Engineer: The target is a DUF2384 domain-containing protein from Enterobacteriaceae.

Target sequence: MLTKNDVIQKATELFEGNESAALNWFNEPNRALQWKPPSEIMDSEEGALMVATLILRIEHGVYS

Starting nanobody, numbered sequentially along the chain: EVQLLESGGGLVQPGGSLRLSCAASGFTIRKYTMSWVRQAPGKGPEWVSGIIDGTDDTYYAASVKGRFTISRDNSKNTLYLQMNSLRAEDTAVYYCARLDYDGDELTYEPRGQGTLVTVSS

Co-folded model of the target and the binder:
């Protein structure tokens, strides 16, 4: 199962190694997640799937 | 045009197995996070399982973990749900759904009529 640490590590890659920015992103309300922070929804498998999907979309710039 | 067609449901005894299929058209299933969602009579939708776009990473609701397996066959553009050790509480209409990201929100868009699974002795 994807952990909170795994998500923070992936987000740190998005922020080019800036772990502080990744932690802020992880704890801030996010419009794509209905204004919930990733940290709030990661307690469930569905939440982890949504956060993982969002990271991949941002990383690749792919929109549907 | 985006279309999803669920099939493989039926009547099964507790402890039995079924494999659900979701044939996708109008898009490449590999490029999207896909989920199975079920709706039991008189209840709201319940997320069951998902598979991440571009990878084979899989996710399961606690109620089905260890019993259900999600997979996809990209050459057939089809999503599957293998359901084992079925219980009465698994009785529901099962839908496949595509998780869309429009640059703003992540949302599920179920497209099919669903396939009914009835688990009854």

Analyst: All structures and binding effects here are predicted, not measured.

Engineer: If the binder has tyrosine in place of Asp100, a CDR3 residue with no consistent target contact, does predicted binding suffer?

Analyst: No, it is predicted to hold steady. The tyrosine finds no lasting partner either, which probably explains the indifference, although the binder's Leu99 now meets the target's Met50. The starting design remains the incumbent, the best so far.

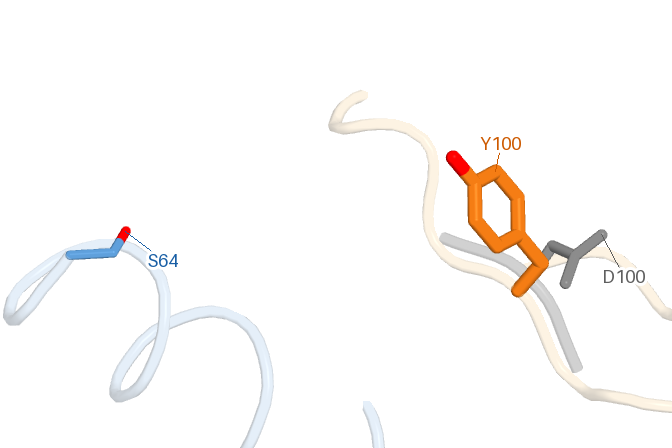
Tyrosine in place of Asp100, with the old side chain gray, the new one orange and the target's Ser64 blue. Each close-up shows one of several predicted models, with close polar atoms joined by dashes; the text goes by what most predictions agree on, which may be fewer bonds.

Engineer: What do you anticipate from histidine in place of Thr58, glutamate in place of Leu99 and valine in place of Glu105?

Analyst: Thr58 in CDR2 has no regular partner. In CDR3, Leu99 rests on the target's Thr53, and Glu105 grazes its Arg31 and Ala32. I anticipate a large decline, with no reliable binding pose. Burying a charge at position 99 may be responsible, but the replacements cannot be separated, and none is kept.

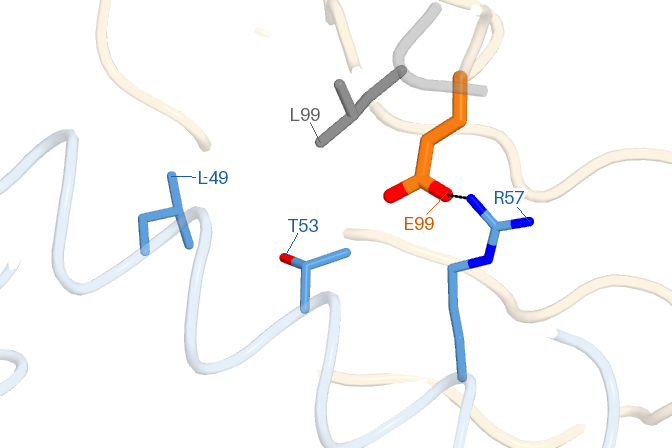
Glutamate in place of Leu99, with the target's Leu49, Thr53 and Arg57.

Engineer: Would a mutant with phenylalanine in place of Ile52 and glycine in place of Asp104 be expected to bind less well than the incumbent?

Analyst: Ile52 in CDR2 touches the target's Leu49. Asp104 in CDR3 lies against the target's Arg31, forming a salt bridge, and shares a backbone hydrogen bond with its Ala32. The mutant is predicted to bind better and becomes the incumbent. Phe52 spreads across the target's Leu49, Ala52, Thr53 and Leu56, while Gly104 keeps only the backbone bond. Wider coverage of this largely nonpolar helix face plausibly outweighs the lost bridge, though neither replacement is tested alone.

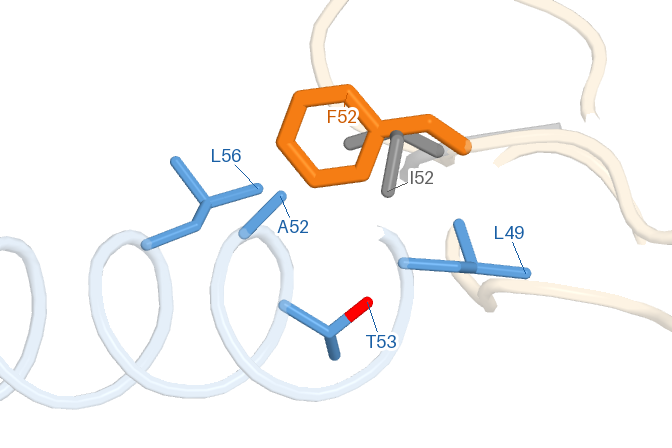
Phenylalanine in place of Ile52, with the target's Leu49, Ala52, Thr53 and Leu56.

Engineer: Would aspartate in place of Lys31, lysine in place of Glu105 and glycine in place of Tyr108 make the binder better?

Analyst: Lys31 in CDR1 brushes the target's Arg57, Glu105 now leans on its Arg31 in a salt bridge, and Tyr108 in CDR3 skims its Glu46 and Leu49. Probably not: predicted binding is far worse, and the incumbent stays. No dependable pose emerges. Lys105 might repel the target's Arg31, and glycine might loosen CDR3, but the cause is unresolved.

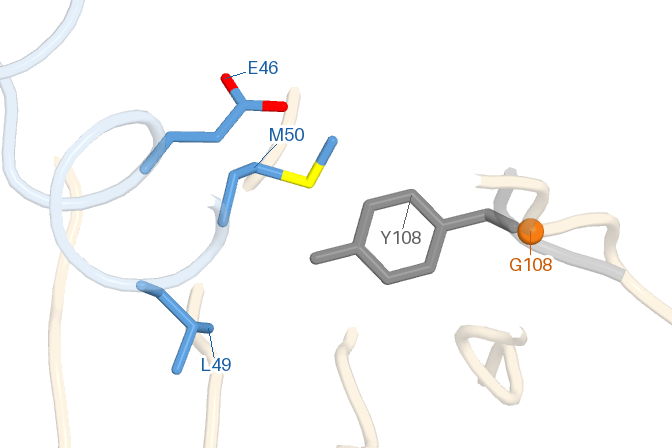
Glycine in place of Tyr108, overlaid on the incumbent's pose, with the target's Glu46, Leu49 and Met50.

Engineer: Identify the impact of glutamine in place of Glu105 and alanine in place of Leu106.

Analyst: Glu105 pairs with the target's Arg31. Leu106, also in CDR3, sits against the target's Met50 and Leu54, and its backbone bonds to Ala32 and Gln34. Predicted binding strength decreases, so both replacements are dropped. Gln105 only grazes the target, and Ala106 retains just the Ala32 bond. Losing either the charge pair or the nonpolar packing could explain it.

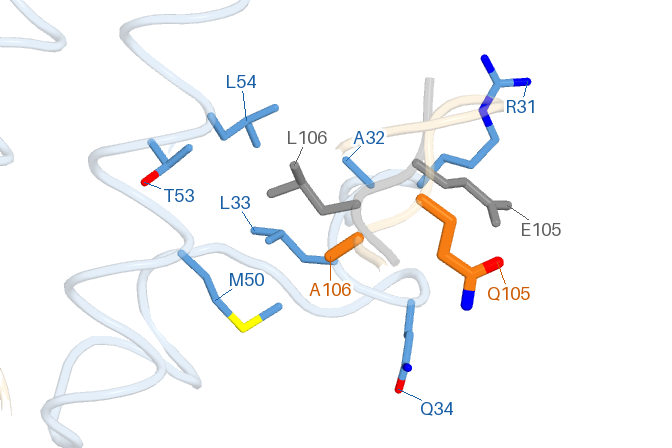
Alanine in place of Leu106 and glutamine in place of Glu105, with the target's Arg31, Ala32, Leu33, Gln34, Met50, Thr53 and Leu54.

Engineer: With glutamine in place of Tyr59 and tryptophan in place of both Leu99 and Gly104, does modelled binding suffer?

Analyst: Tyr59 in CDR2 covers the target's Met1, Glu45, Ala48 and Leu49, Leu99 touches its Met50 and Thr53, and Gly104 bonds to its Ala32 backbone. No, predicted binding improves, making this the incumbent. Gln59 hydrogen-bonds to the target's backbone at Leu2 and Glu45. Trp99 spans the target's Leu49, Met50 and Thr53, while Trp104 lies against its Arg31 and makes a backbone bond to it. Both polar bonding and fuller packing may help, though this mutant cannot divide the credit.

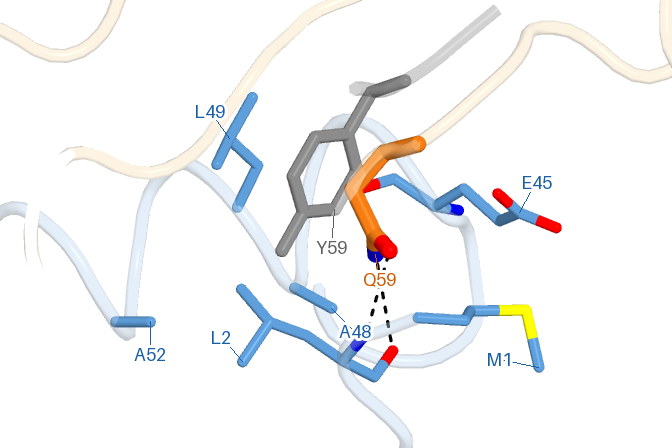
Glutamine in place of Tyr59, with the target's Met1, Leu2, Glu45, Ala48, Leu49 and Ala52.

Engineer: What do you expect from glutamate in place of Asp53, the CDR2 residue that forms a salt bridge with the target's Arg57?

Analyst: An improvement is predicted, and this mutant takes over as incumbent. Glu53 keeps the bridge and also reaches the target's Leu56, while the backbone of the binder's Trp99 gains a hydrogen bond to Arg57. The extra methylene probably lets the acid meet its partner more comfortably while resting on the helix.

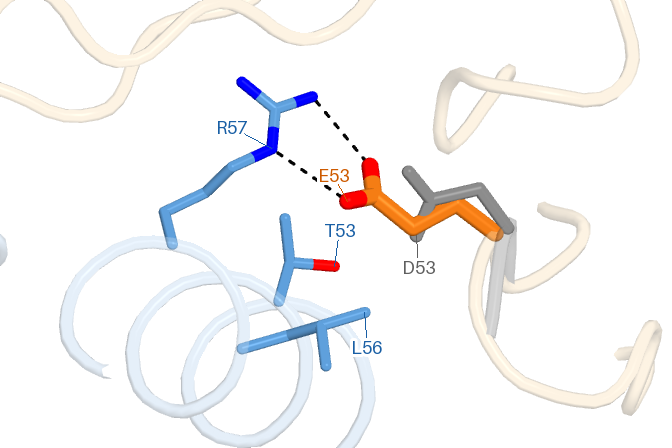
Glutamate in place of Asp53, with the target's Thr53, Leu56 and Arg57.

Engineer: Would a mutant with threonine in place of Lys31 and aspartate in place of Glu53 be expected to bind less well? Lys31 only brushes the target's Arg57, and Glu53 has the contacts you just described.

Analyst: Yes, it is predicted to bind less well, and is set aside. Thr31 stays peripheral and Asp53 retains the glutamate's partners, but the backbone bond from Trp99 to the target's Arg57 disappears. Together with the previous mutant, this suggests that the longer acid matters through the geometry around Arg57 more than through simply touching Leu56.

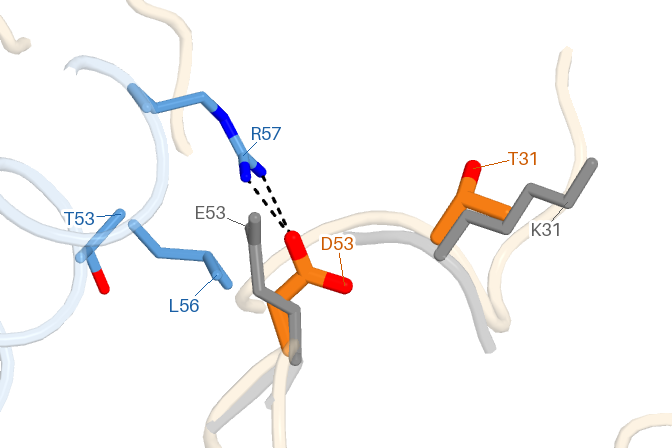
Aspartate in place of Glu53 and threonine in place of Lys31, with the target's Thr53, Leu56 and Arg57.

Engineer: Would tyrosine in place of Gln59 make the binder better? The glutamine touches the target's Met1, Leu2, Glu45 and Leu49, bonding to the backbone of Leu2 and Glu45.

Analyst: Probably not; the prediction is worse, so Gln59 stays. Tyrosine still packs here but makes neither hydrogen bond, and the binder's Phe52 and Asp57 lose contacts near the target's N-terminus. This lone reversal supports a contribution from glutamine, probably because its flexible amide can satisfy exposed backbone groups.

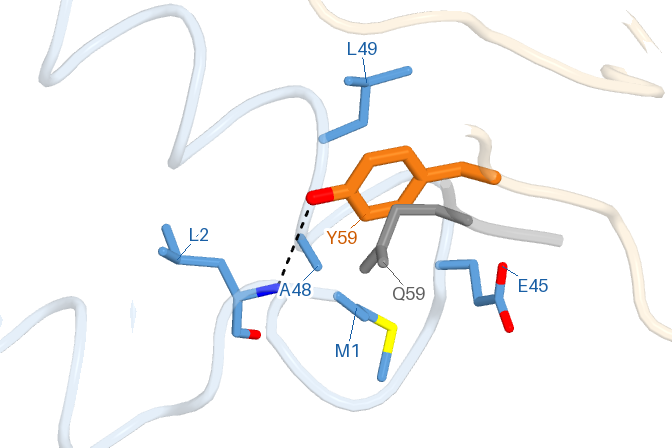
Tyrosine in place of Gln59, with the target's Met1, Leu2, Glu45, Ala48 and Leu49.

Engineer: Identify the impact of glutamate in place of Asp57 in CDR2, which lies against the target's Met1 and Leu2 and bonds to the Met1 backbone.

Analyst: Computed binding strength is essentially unaffected, and the incumbent stands. Glu57 keeps the packing, loses the hydrogen bond and approaches the like charge of the target's Asp6. That these changes cost so little suggests some tolerance here.

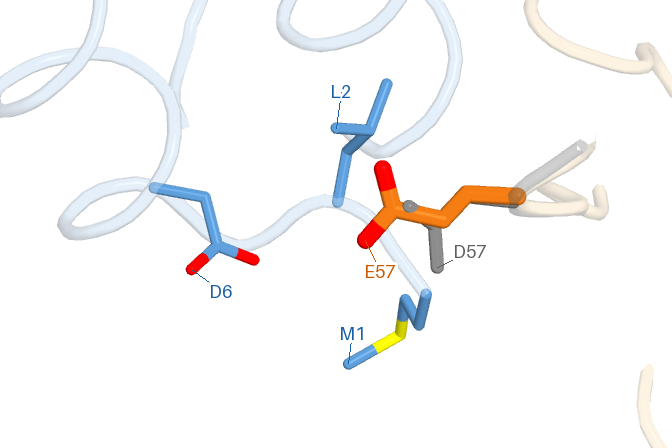
Glutamate in place of Asp57, with the target's Met1, Leu2 and Asp6.

Engineer: Does computed binding suffer with glutamate in place of Trp99? The tryptophan covers the target's Leu49, Met50 and Thr53, with a backbone bond to Arg57.

Analyst: Yes, predicted binding suffers severely, and Trp99 is retained. The mutant has no credible pose. The likely trouble is that a small charged group replaces a broad ring on a mostly nonpolar patch, shedding water with little compensation.

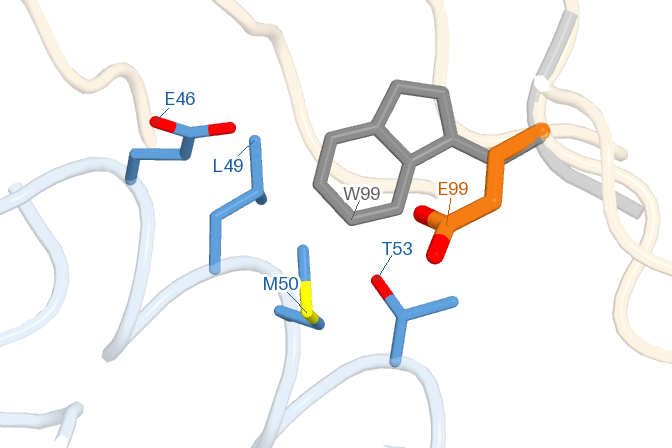
Glutamate in place of Trp99, overlaid on the incumbent's pose, with the target's Glu46, Leu49, Met50 and Thr53.

Engineer: What do you anticipate from aspartate in place of Ser35, a CDR1 residue in only glancing contact with the target's Leu49?

Analyst: A steep predicted decline, so the serine stays. Without a trustworthy pose, contacts cannot explain it. My inference is that the position is enclosed enough for a larger, charged side chain beside that leucine to be costly.

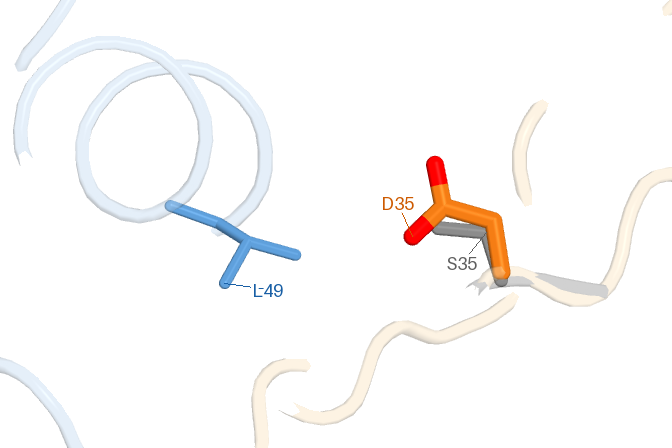
Aspartate in place of Ser35, overlaid on the incumbent's pose, with the target's Leu49.

Engineer: Would a mutant with arginine in place of Trp99 and aspartate in place of Glu105 be predicted to bind less well? Trp99 covers the target's Leu49, Met50 and Thr53, while Glu105 now only skims its Ala32 and Gln34.

Analyst: Yes, far less well by prediction, and neither replacement is kept. No convincing complex forms. Asp105 may contribute, but the result fits the idea that position 99 needs nonpolar bulk and tolerates neither charge.

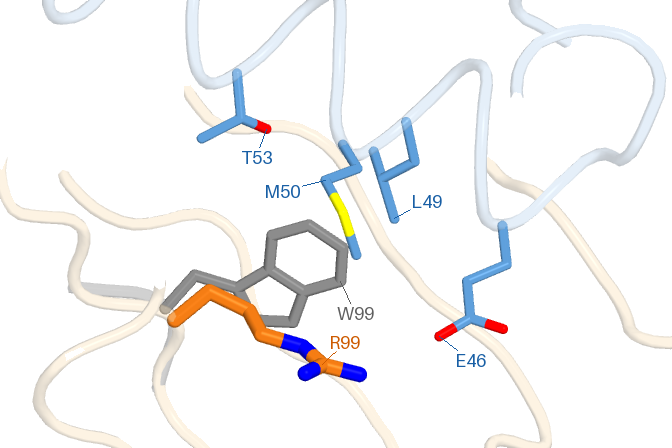
Arginine in place of Trp99, overlaid on the incumbent's pose, with the target's Glu46, Leu49, Met50 and Thr53.

Engineer: Would valine in place of Phe52 make the binder better? In the incumbent, that ring touches the target's Leu2, Lys10, Leu49, Ala52 and Leu56.

Analyst: Probably not; modelled binding is far worse, and the mutant is discarded. Valine reaches only Leu49. The binder's Glu53 also loses the target's Leu56, and its Asp57 loses the target's Met1, suggesting that the ring both fills space and steadies neighboring CDR2 contacts.

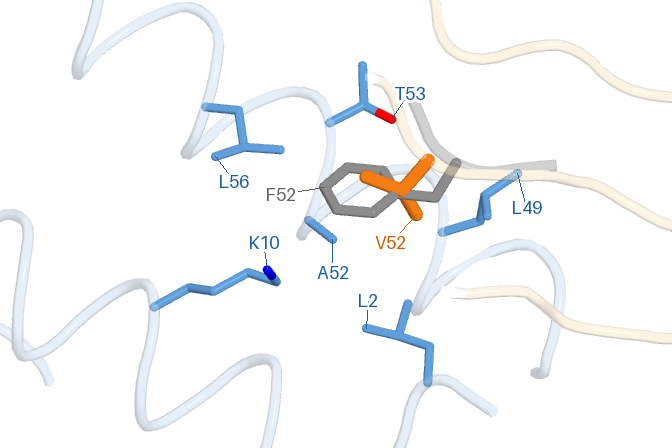
Valine in place of Phe52, with the target's Leu2, Lys10, Leu49, Ala52, Thr53 and Leu56.

Engineer: Identify the impact of leucine in place of Phe52, starting from those same ring contacts.

Analyst: Predicted binding strength decreases, though less than with valine, and Phe52 remains. Leucine covers the target's Leu49, Ala52, Thr53 and Leu56 but misses Leu2 and Lys10. The binder also loses hydrogen bonds from Asp57 and Gln59 to the target's Met1 and Glu45, respectively. The ordering suggests that size and reach matter as well as hydrophobicity.

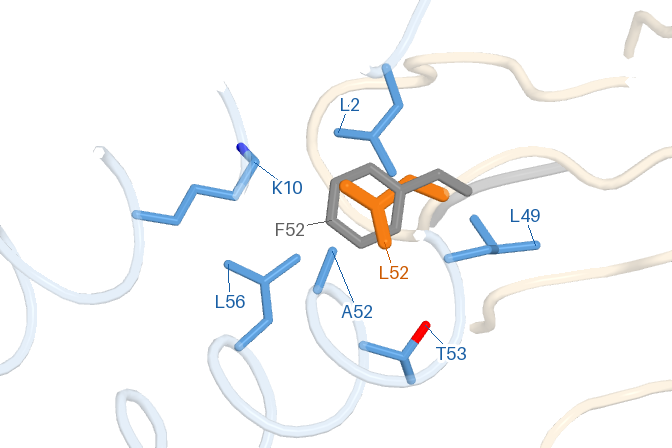
Leucine in place of Phe52, with the target's Leu2, Lys10, Leu49, Ala52, Thr53 and Leu56.

Engineer: With proline in place of Glu53, which rests on the target's Leu56 and pairs with its Arg57, does modelled binding suffer?

Analyst: Yes, heavily in the prediction, so Glu53 stays. No pose can be assigned with confidence. Proline cannot form the salt bridge and may also distort CDR2 right beside Phe52.

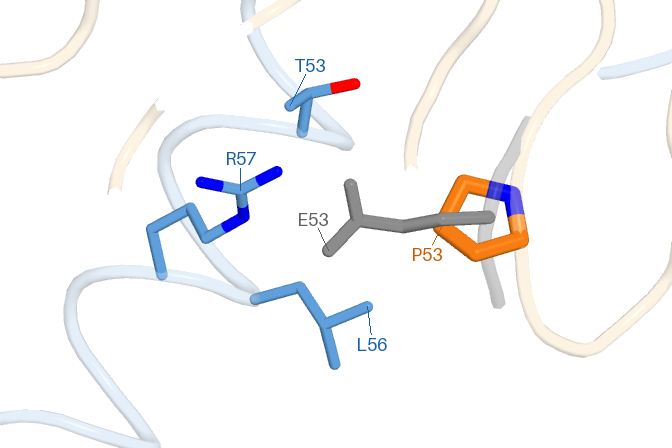
Proline in place of Glu53, overlaid on the incumbent's pose, with the target's Thr53, Leu56 and Arg57.

Engineer: What do you expect from valine in place of Asp57, glutamine in place of Trp99 and asparagine in place of Tyr108?

Analyst: Asp57 holds the target's Met1 and Leu2, Trp99 covers its Leu49, Met50 and Thr53, and Tyr108 now hydrogen-bonds to its Glu46. I expect a large decline, leaving the incumbent unchanged. Val57 keeps the packing without the hydrogen bond, Gln99 touches and bonds to Thr53 alone, and Asn108 hardly reaches the target. Lost nonpolar coverage at position 99 is a plausible cause, but is not isolated.

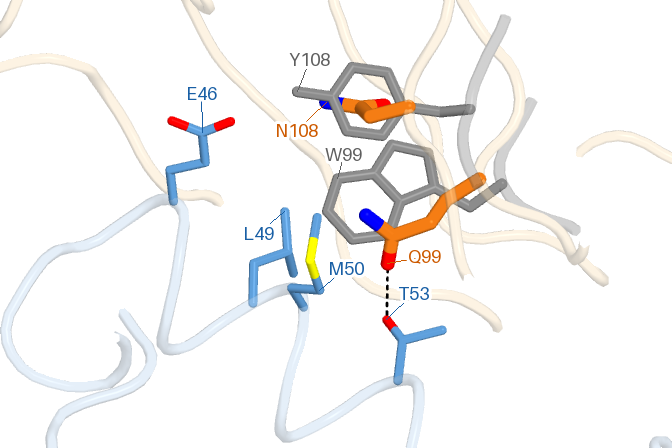
Glutamine in place of Trp99 and asparagine in place of Tyr108, with the target's Glu46, Leu49, Met50 and Thr53.

Engineer: Would a mutant with phenylalanine in place of Tyr101 be expected to bind less well? That CDR3 tyrosine leans on the target's Leu54 and Arg57.

Analyst: No, it is predicted to bind about as well, and the incumbent is kept. Phenylalanine holds the same partners and adds the target's Ala32. Elsewhere, the binder's Asp100 gains a salt bridge to the target's Arg57, while backbone bonds to its Arg31 vanish. The hydroxyl appears dispensable.

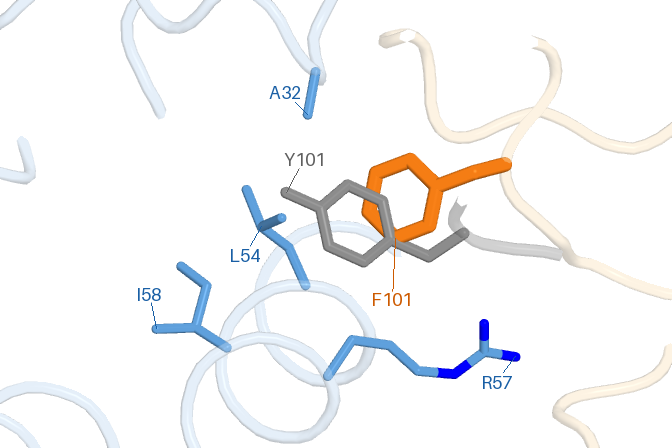
Phenylalanine in place of Tyr101, with the target's Ala32, Leu54, Arg57 and Ile58.

Engineer: Which design is best overall?

Analyst: The incumbent carrying Phe52, Glu53, Gln59, Trp99 and Trp104. It is predicted to bind far better than the start, with a confidently modelled interface.

Its sequence: EVQLLESGGGLVQPGGSLRLSCAASGFTIRKYTMSWVRQAPGKGPEWVSGIFEGTDDTQYAASVKGRFTISRDNSKNTLYLQMNSLRAEDTAVYYCARWDYDGWELTYEPRGQGTLVTVSS

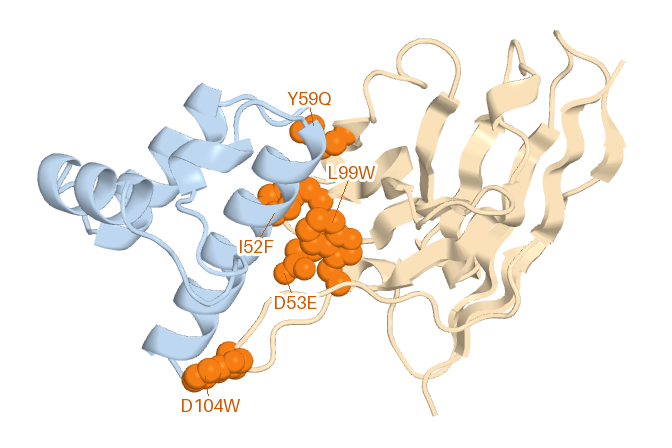
The whole final complex, with the target pale blue, the binder pale orange and side chains that differ from the start as orange spheres.

Engineer: What does this target want from a binder?

Analyst: The predictions favor large nonpolar side chains over the target's helix face from Leu49 to Leu56. At binder position 52, phenylalanine beats leucine and especially valine. Tryptophan suits position 99, Leu106 adds packing, and either tyrosine or phenylalanine serves at 101.

Around that core, they favor glutamate at binder position 53 to pair with the target's Arg57, and glutamine at 59 to bond with the target's backbone. CDR3 backbone bonds hold the target's Arg31 and Ala32, although the separate value of the binder's Trp104 is unknown. The framework's Trp47, Tyr60 and Lys65 engage the target's Glu45 but are untested.

They disfavor smaller side chains at binder position 52, a shorter acid or proline at 53, tyrosine at 59 and aspartate at 35. Every mutant with a charged residue or glutamine at 99 is predicted to bind far worse, so keep that position large and nonpolar.